# Substitutions in a minibinder against RssB

The binder covers a largely nonpolar surface on the swarming motility regulation protein RssB from Komagataeibacter. One helix, a neighbouring loop and the start of another helix form this patch, with charged residues along its edges.

Target sequence: MTQISALIVEDEATIAELVATMLEANGIHATISPDVADAMQRIGDTRYTLALVDLTLPDGDPDALIATARAQGCHVIVMSGDPDRLAGYAPLPLLEKPFRMKALLEQVRQVAPAA

Starting binder, 77 residues: PSPEERRKRAEIADLMEETGSLMFVLFMRDPDGPRTQRLHRMFFSLFTNPPPDLDEFIRRLKALKQIVEDALEALDQ

Computed backbone of the complex, before any changes:
């Protein structure tokens, strides 16, 4: 039995905690990184099934993080409140903030078998 | 689990999703407001320490959802 593990890279604590709560409610273990540096450390130490990565982070552009996570086989979803920035990350899965929790969970189900 | 219990747990799941989605909208619109932080704490507490009675769980989720809806309506005024 394989548990899905998710990394949430988001510097707004209230948003990160809400997303983590919803994932945990659906049986997905969630870990929060507030910036790129922390996220890079974590993916160096642990393999994650899923990474939800915000484009606006305090320590800069997440492109190296995204590339590294994808190379490890992680399913990367990009989120942003700026639809123009978000569009530049196609064809990665994209979530415009604020997104429906149903839309997030649908992306997660593409990575895991149905319960 | 009985068909009735399955129905109630499905309703709880729907209410959690709906409430979480509304809270996301509220948090984006009023990120530093005392309503936002208080409502998130209420939601988290309900998740981590849920009522064992499923009818009570549903009632509390409906009440929380209404409070979030009222908060969003107040911002529109």
């Amino acid at each position: 039995m394989t548990q899905i593990s998710a990394l949430i890279v988001e510097d707004e604590a209230t948003i990160a905690e809400l997303v983590a709560t919803m994932l945990e409610a659906n049986g997905i273990h969630a870990t929060i990184s507030p910036d790129v540096a922390d996220a890079m450390q974590r993916i160096g130490d642990t393999r994650y099934t899923l990474a939800l990565v915000d484009l606006t982070l305090p320590d800069g552009d997440p492109d190296a993080l995204i590339a590294t996570a994808r190379a490890q086989g992680c399913h990367v979803i990009v989120m942003s409140g700026d639809p123009d920035r978000l569009a530049g990350y196609a064809p990665l899965p994209l979530l415009e903030k604020p997104f429906r929790m149903k839309a997030l969970l649908e992306q997660v189900r593409q990575v895991a078998p149905a319960a | 689990p009985s068909p009735e219990e399955r129905r109630k747990r499905a309703e709880i799941a729907d209410l959690m999703e709906e409430t979480g989605s509304l809270m996301f909208v509220l948090f984006m619109r009023d990120p530093d407001g005392p309503r936002t932080q208080r409502l998130h704490r209420m939601f988290f507490s309900l998740f981590t320490n849920p009522p064992p009675d499923l009818d009570e769980f549903i009632r509390r989720l409906k009440a929380l959802k209404q409070i979030v809806e009222d908060a969003l309506e107040a911002l529109d005024q």

Binder positions 14 to 28 lie in its first helix, and positions 40 to 47 in its second. Each design is compared with its parent, the best design so far. All structures and binding changes here are computed, and none is confirmed by measurement.

## Methionine 23 to leucine

What is the binding outcome of changing methionine 23 to leucine?

Prediction: No meaningful shift, so the parent stays.

Met23 rests against target Leu18, which the shorter leucine only grazes. With small contact gains and losses elsewhere, close packing here seems dispensable.

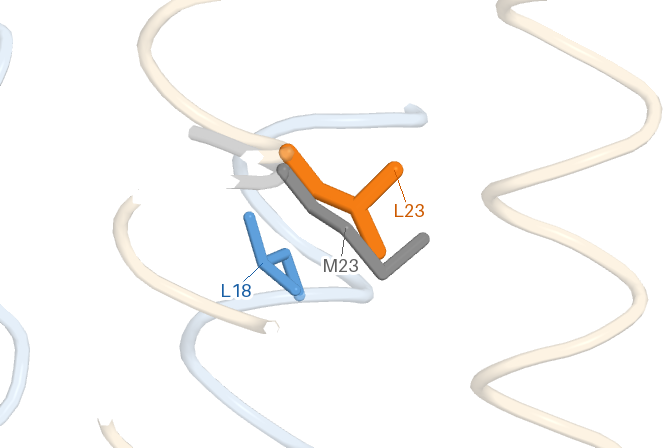
Methionine 23 to leucine beside target Leu18, with the old side chain gray, the new one orange and the target blue. The close-ups each come from a single predicted structure, whose polar contacts are dashed; only those that persist from model to model count as bonds in the text.

## Phenylalanine 27 to leucine

Is changing phenylalanine 27 to leucine likely to hurt the interaction?

Prediction: No, it should help greatly. This design becomes the parent.

Both side chains meet target Thr14 and Leu18. The smaller leucine may let the helices settle better, since binder His40 now reaches target Thr14 and binder Phe44 reaches target Glu17.

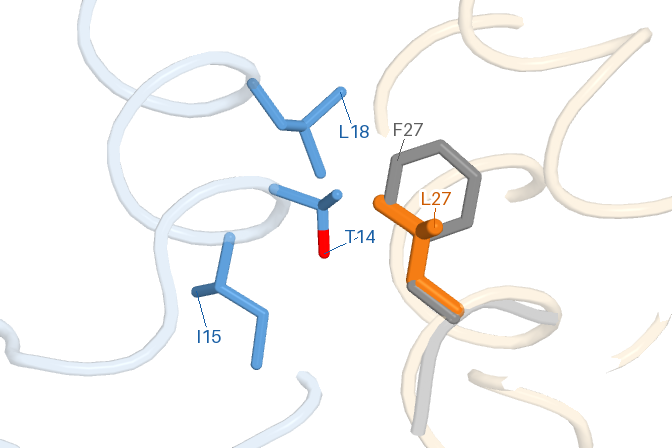
Phenylalanine 27 to leucine, with target Thr14, Ile15 and Leu18.

## Phenylalanine 24 to glutamine

Would the binder bind better or worse after changing phenylalanine 24 to glutamine?

Prediction: Far worse, apparently. The parent stays.

The ring lies among target Ile15, Leu18, Lys97, Pro98, Phe99 and Met101. Glutamine hydrogen-bonds to the Phe99 backbone but loses Ile15 and Lys97, while binder Glu17 loses its salt bridge to target Arg100. In this parent, the new bond seems insufficient compensation.

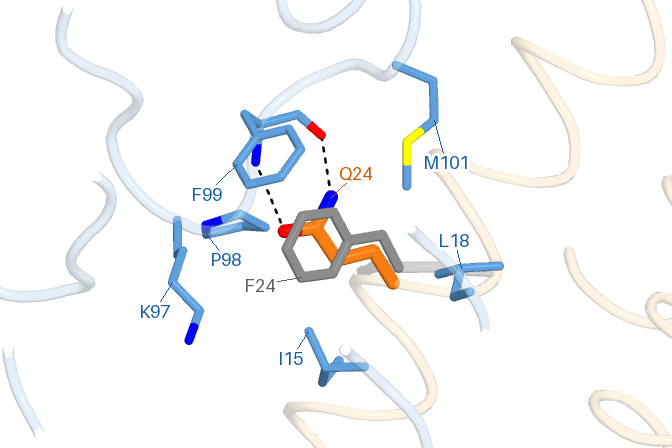
Phenylalanine 24 to glutamine, with target Ile15, Leu18, Lys97 and Phe99.

## Glutamate 17 to alanine, phenylalanine 47 to isoleucine

With glutamate 17 changed to alanine and phenylalanine 47 to isoleucine, is the binder stronger or weaker?

Prediction: Stronger. Both substitutions carry forward.

Alanine gives up the salt bridge to target Arg100 but still touches Lys102. Isoleucine keeps target Thr21 and loses Met22. Binder Asp14 gains a salt bridge to target Lys102, and binder Met16 reaches target Ala25. This design alone cannot apportion the credit.

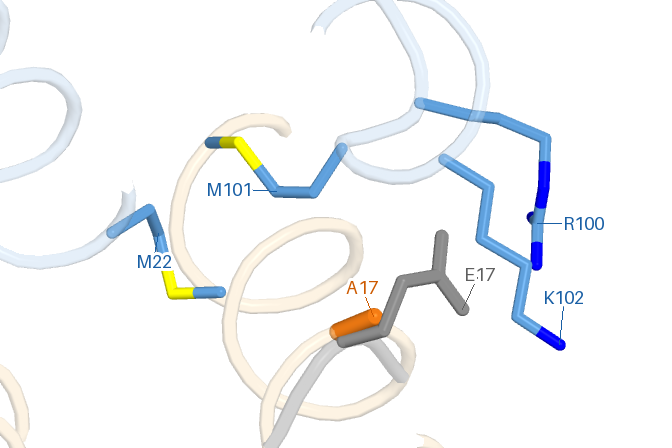
Glutamate 17 to alanine, with target Met22, Arg100, Met101 and Lys102.

## Aspartate 14 to tyrosine, phenylalanine 44 to histidine

Is binding preserved, improved or reduced after changing aspartate 14 to tyrosine and phenylalanine 44 to histidine?

Prediction: Preserved. The parent stays.

Tyrosine forfeits the salt bridge to target Lys102 and finds no lasting partner. Histidine keeps target Glu17 but loses Thr21. A new salt bridge from binder Glu18 to target Arg100 may offset these losses.

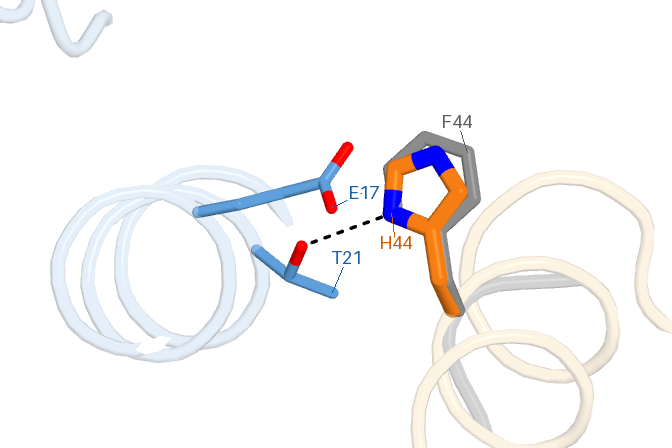
Phenylalanine 44 to histidine, with target Glu17 and Thr21.

## Isoleucine 47 to phenylalanine

What happens to binding on changing isoleucine 47 back to phenylalanine?

Prediction: A reduction, so isoleucine remains.

The ring extends beyond target Thr21 to Glu24 and Ala25, while binder Met16 loses that alanine, perhaps through crowding. This reversal isolates position 47 and suggests that isoleucine contributes to the earlier paired gain.

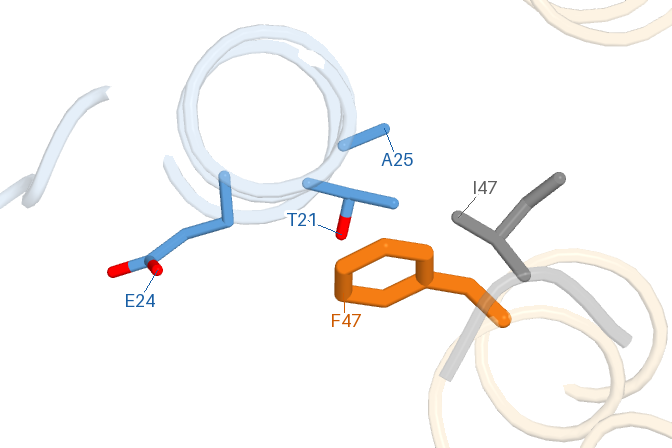
Isoleucine 47 to phenylalanine, with target Thr21, Glu24 and Ala25.

## Glycine 20 to isoleucine

Is changing glycine 20 to isoleucine likely to harm the interaction?

Prediction: Yes, probably severely. Glycine stays.

Gly20 only skims target Leu18, Met22 and Met101. Isoleucine presses against target Leu18, Thr21 and Met22, but binder Asp14, Met16 and Ala17 all lose contacts. Its bulk may prop the first helix away from the surface.

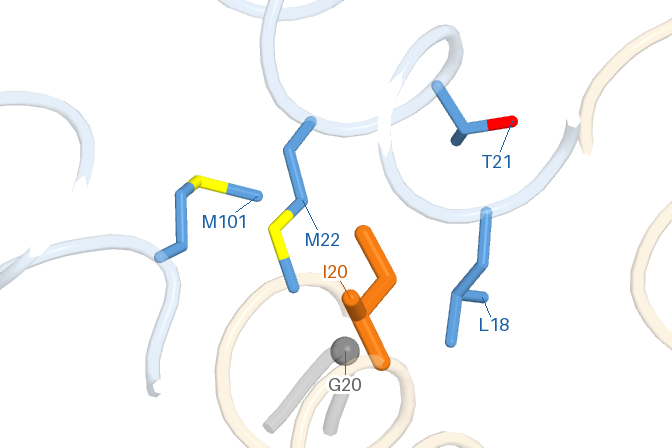
Glycine 20 to isoleucine, with target Leu18, Thr21, Met22 and Met101.

## Alanine 17 to tyrosine, serine 21 to tyrosine

Would binding be better or worse after changing both alanine 17 and serine 21 to tyrosine?

Prediction: Worse, apparently. Neither is kept.

Tyr17 leaves target Lys102 for Met22, Met101 and Leu105, and hydrogen-bonds to Asn26. Tyr21 lies along target Pro98, Phe99 and Arg100. Serine's hydrogen bond to the target Met101 backbone disappears, as does binder Asp14's salt bridge, and these losses may outweigh the added packing.

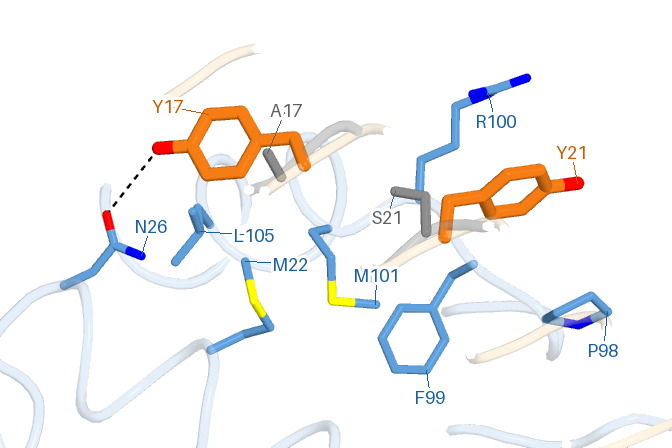
Alanine 17 and serine 21 to tyrosine, with target Met22, Asn26, Pro98 and Met101.

## Histidine 40 to glutamate

Would changing histidine 40 to glutamate make a stronger or weaker binder?

Prediction: Weaker. Histidine stays.

His40 sits against target Thr14 and Glu17. The substitution puts a negative charge near that target glutamate, so repulsion is a likely cause.

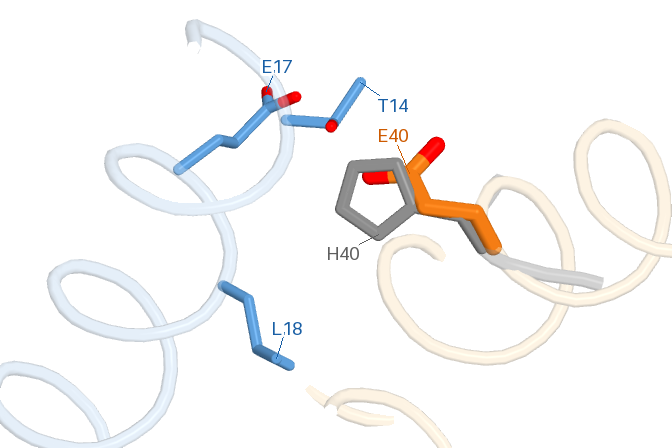
Histidine 40 to glutamate, with target Thr14, Glu17 and Leu18.

## Leucine 27 to arginine, phenylalanine 43 to methionine

Is binding preserved, improved or reduced after changing leucine 27 to arginine and phenylalanine 43 to methionine?

Prediction: Greatly reduced. The parent stays.

In the parent, Leu27 covers target Thr14, Ile15 and Leu18, and binder Phe43 covers target Leu18 and Met22. The new design cannot be placed reliably on the target. Burying arginine's charge could be costly, but neither substitution is tested alone.

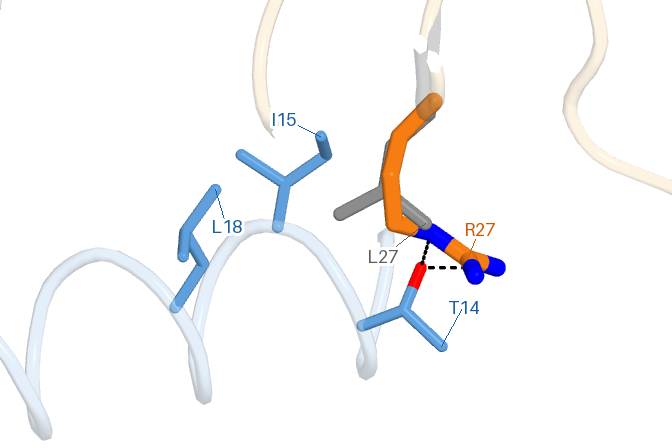
Leucine 27 to arginine, with target Thr14, Ile15 and Leu18.

## Phenylalanine 24 to glutamine, phenylalanine 44 to valine

What is the binding outcome of changing phenylalanine 24 to glutamine and phenylalanine 44 to valine?

Prediction: No meaningful shift. Neither carries forward.

Glutamine again trades target Ile15 and Lys97 for a hydrogen bond to the Phe99 backbone. Valine keeps target Glu17 and loses Thr21. These contacts do not explain why glutamine is tolerated now. Either valine or the changed parent could be responsible.

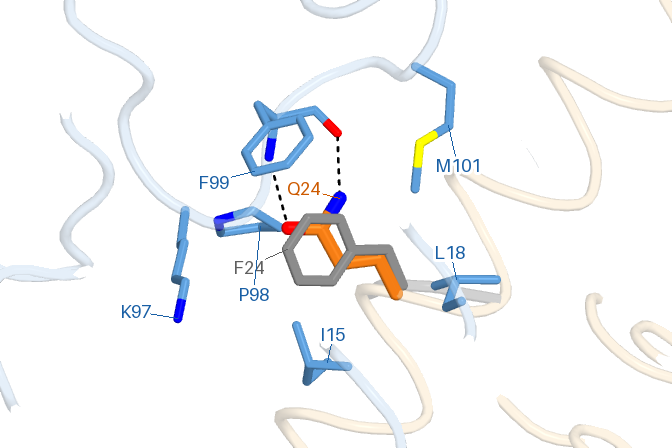
Phenylalanine 24 to glutamine, with target Ile15, Lys97, Phe99 and Met101.

## Phenylalanine 24 to isoleucine

Is changing phenylalanine 24 to isoleucine likely to hurt binding?

Prediction: Yes, it likely does. Phenylalanine remains.

Isoleucine retains target Leu18, Pro98, Phe99 and Met101 but, like glutamine, misses Ile15 and Lys97. Nonpolar character alone seems unable to replace the ring's reach.

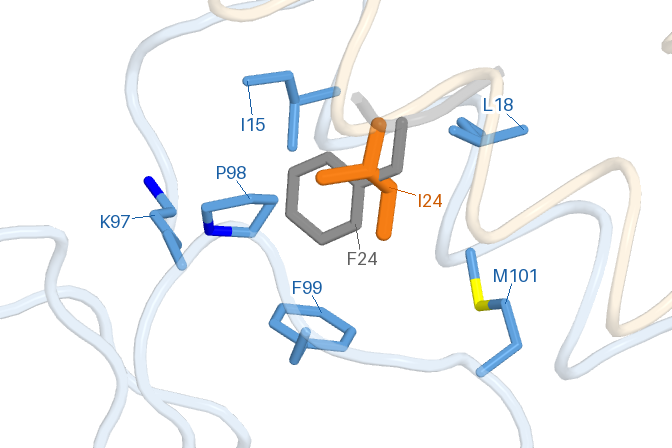
Phenylalanine 24 to isoleucine, with target Ile15, Leu18, Lys97 and Pro98.

## Isoleucine 47 to leucine

Would the binder bind better or worse after changing isoleucine 47 to leucine?

Prediction: Neither, it should be similar. The parent stays.

Leucine keeps target Thr21 and adds Ala25. This position appears to accept either branching pattern, with no evident benefit from the extra contact.

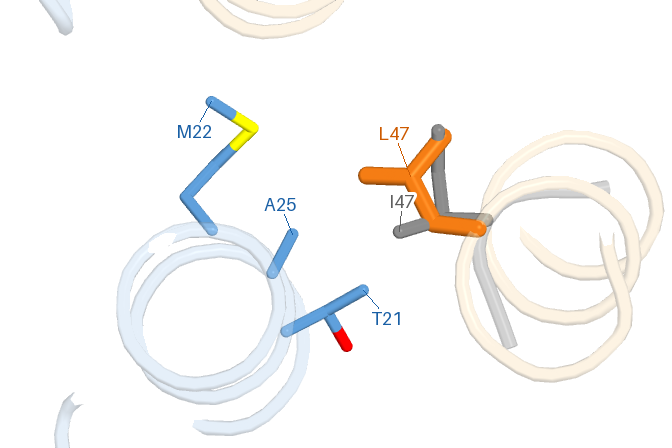
Isoleucine 47 to leucine, with target Thr21, Met22 and Ala25.

## Serine 21 to arginine

Does changing serine 21 to arginine give a stronger or weaker binder?

Prediction: Much weaker. Serine stays.

Serine hydrogen-bonds to the target Met101 backbone, whereas the arginine design has no dependable modelled placement. A long, positive side chain may fit poorly so near target Arg100 and Lys102.

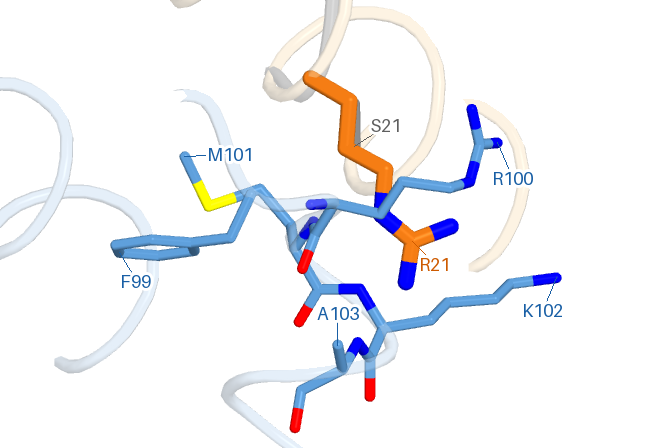
Serine 21 to arginine, laid onto the parent's pose, with target Arg100, Met101 and Lys102.

## Phenylalanine 44 to leucine, isoleucine 47 to methionine

Is binding preserved, improved or reduced after changing phenylalanine 44 to leucine and isoleucine 47 to methionine?

Prediction: Preserved. The parent stays.

Position 44 still touches target Glu17 and Thr21, and position 47 still touches Thr21. The new nonpolar pair seems to do much the same job as the old.

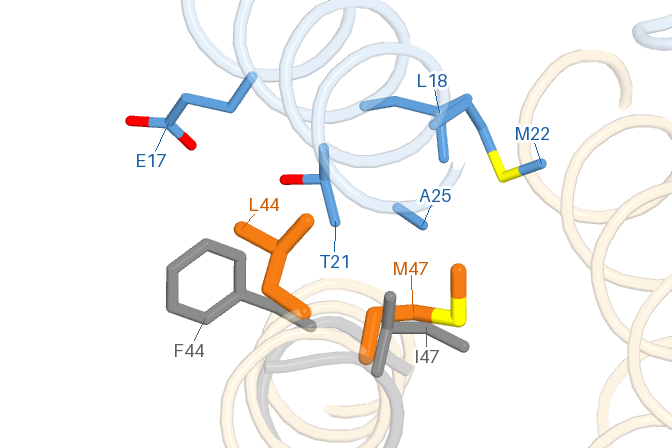
Phenylalanine 44 to leucine and isoleucine 47 to methionine, with target Glu17, Thr21 and Ala25.

## Phenylalanine 44 to isoleucine

What happens to binding on changing phenylalanine 44 to isoleucine?

Prediction: An improvement, and the substitution is kept.

Both residues touch target Glu17 and Thr21, so the contacts do not explain the gain. Isoleucine, compact and branched near the backbone, may fit the target helix more snugly.

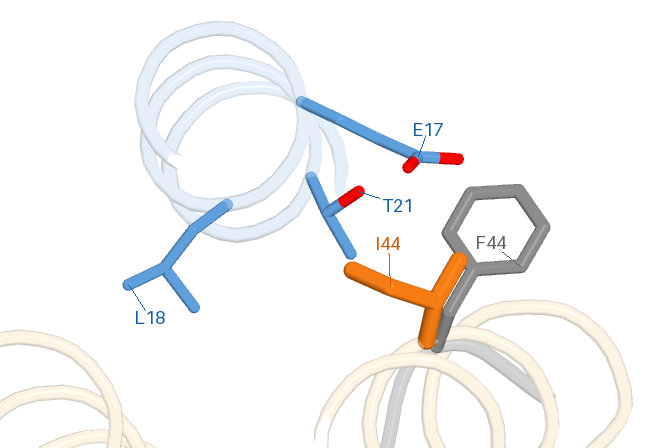
Phenylalanine 44 to isoleucine, with target Glu17, Leu18 and Thr21.

## What RssB wants from a binder

The best design combines glutamate 17 to alanine, phenylalanine 27 to leucine, and phenylalanines 44 and 47 to isoleucine. It is predicted to bind far better than the start, with a confidently modelled interface.

Final sequence: PSPEERRKRAEIADLMAETGSLMFVLLMRDPDGPRTQRLHRMFISLITNPPPDLDEFIRRLKALKQIVEDALEALDQ

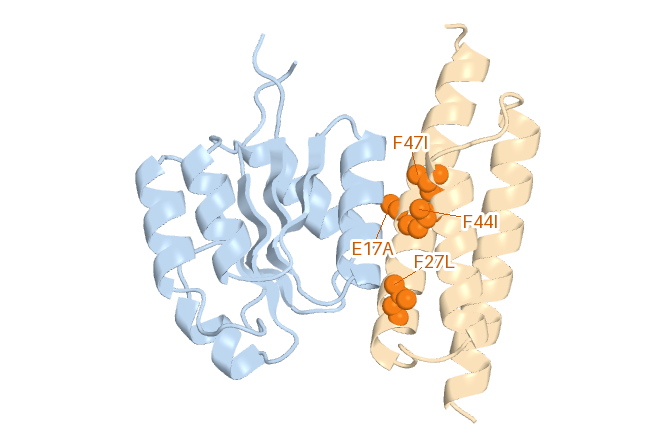
The final complex, with the target pale blue, the binder pale orange and side chains that differ from the start as orange spheres.

On the binder's first helix, the predictions favor Phe24 spanning the target's helix and loop, although glutamine is tolerated in one combination. They prefer leucine to phenylalanine at 27, beside target Leu18. They also favor small residues where the chains approach closely: Gly20, and Ser21 with its hydrogen bond to the target backbone. Ala17 is compatible, though its own contribution is not isolated.

On the second helix, they favor histidine over glutamate at 40 and isoleucine at 44, both facing target Glu17. A medium-sized aliphatic residue suits position 47, against target Thr21, while binder Phe43 stays over target Leu18 and Met22.

The predictions argue against bulk at binder positions 20 and 21, negative charge at 40, phenylalanine at 47 and, less certainly, arginine at 27. On this surface, a close fit appears to matter more than touching additional residues.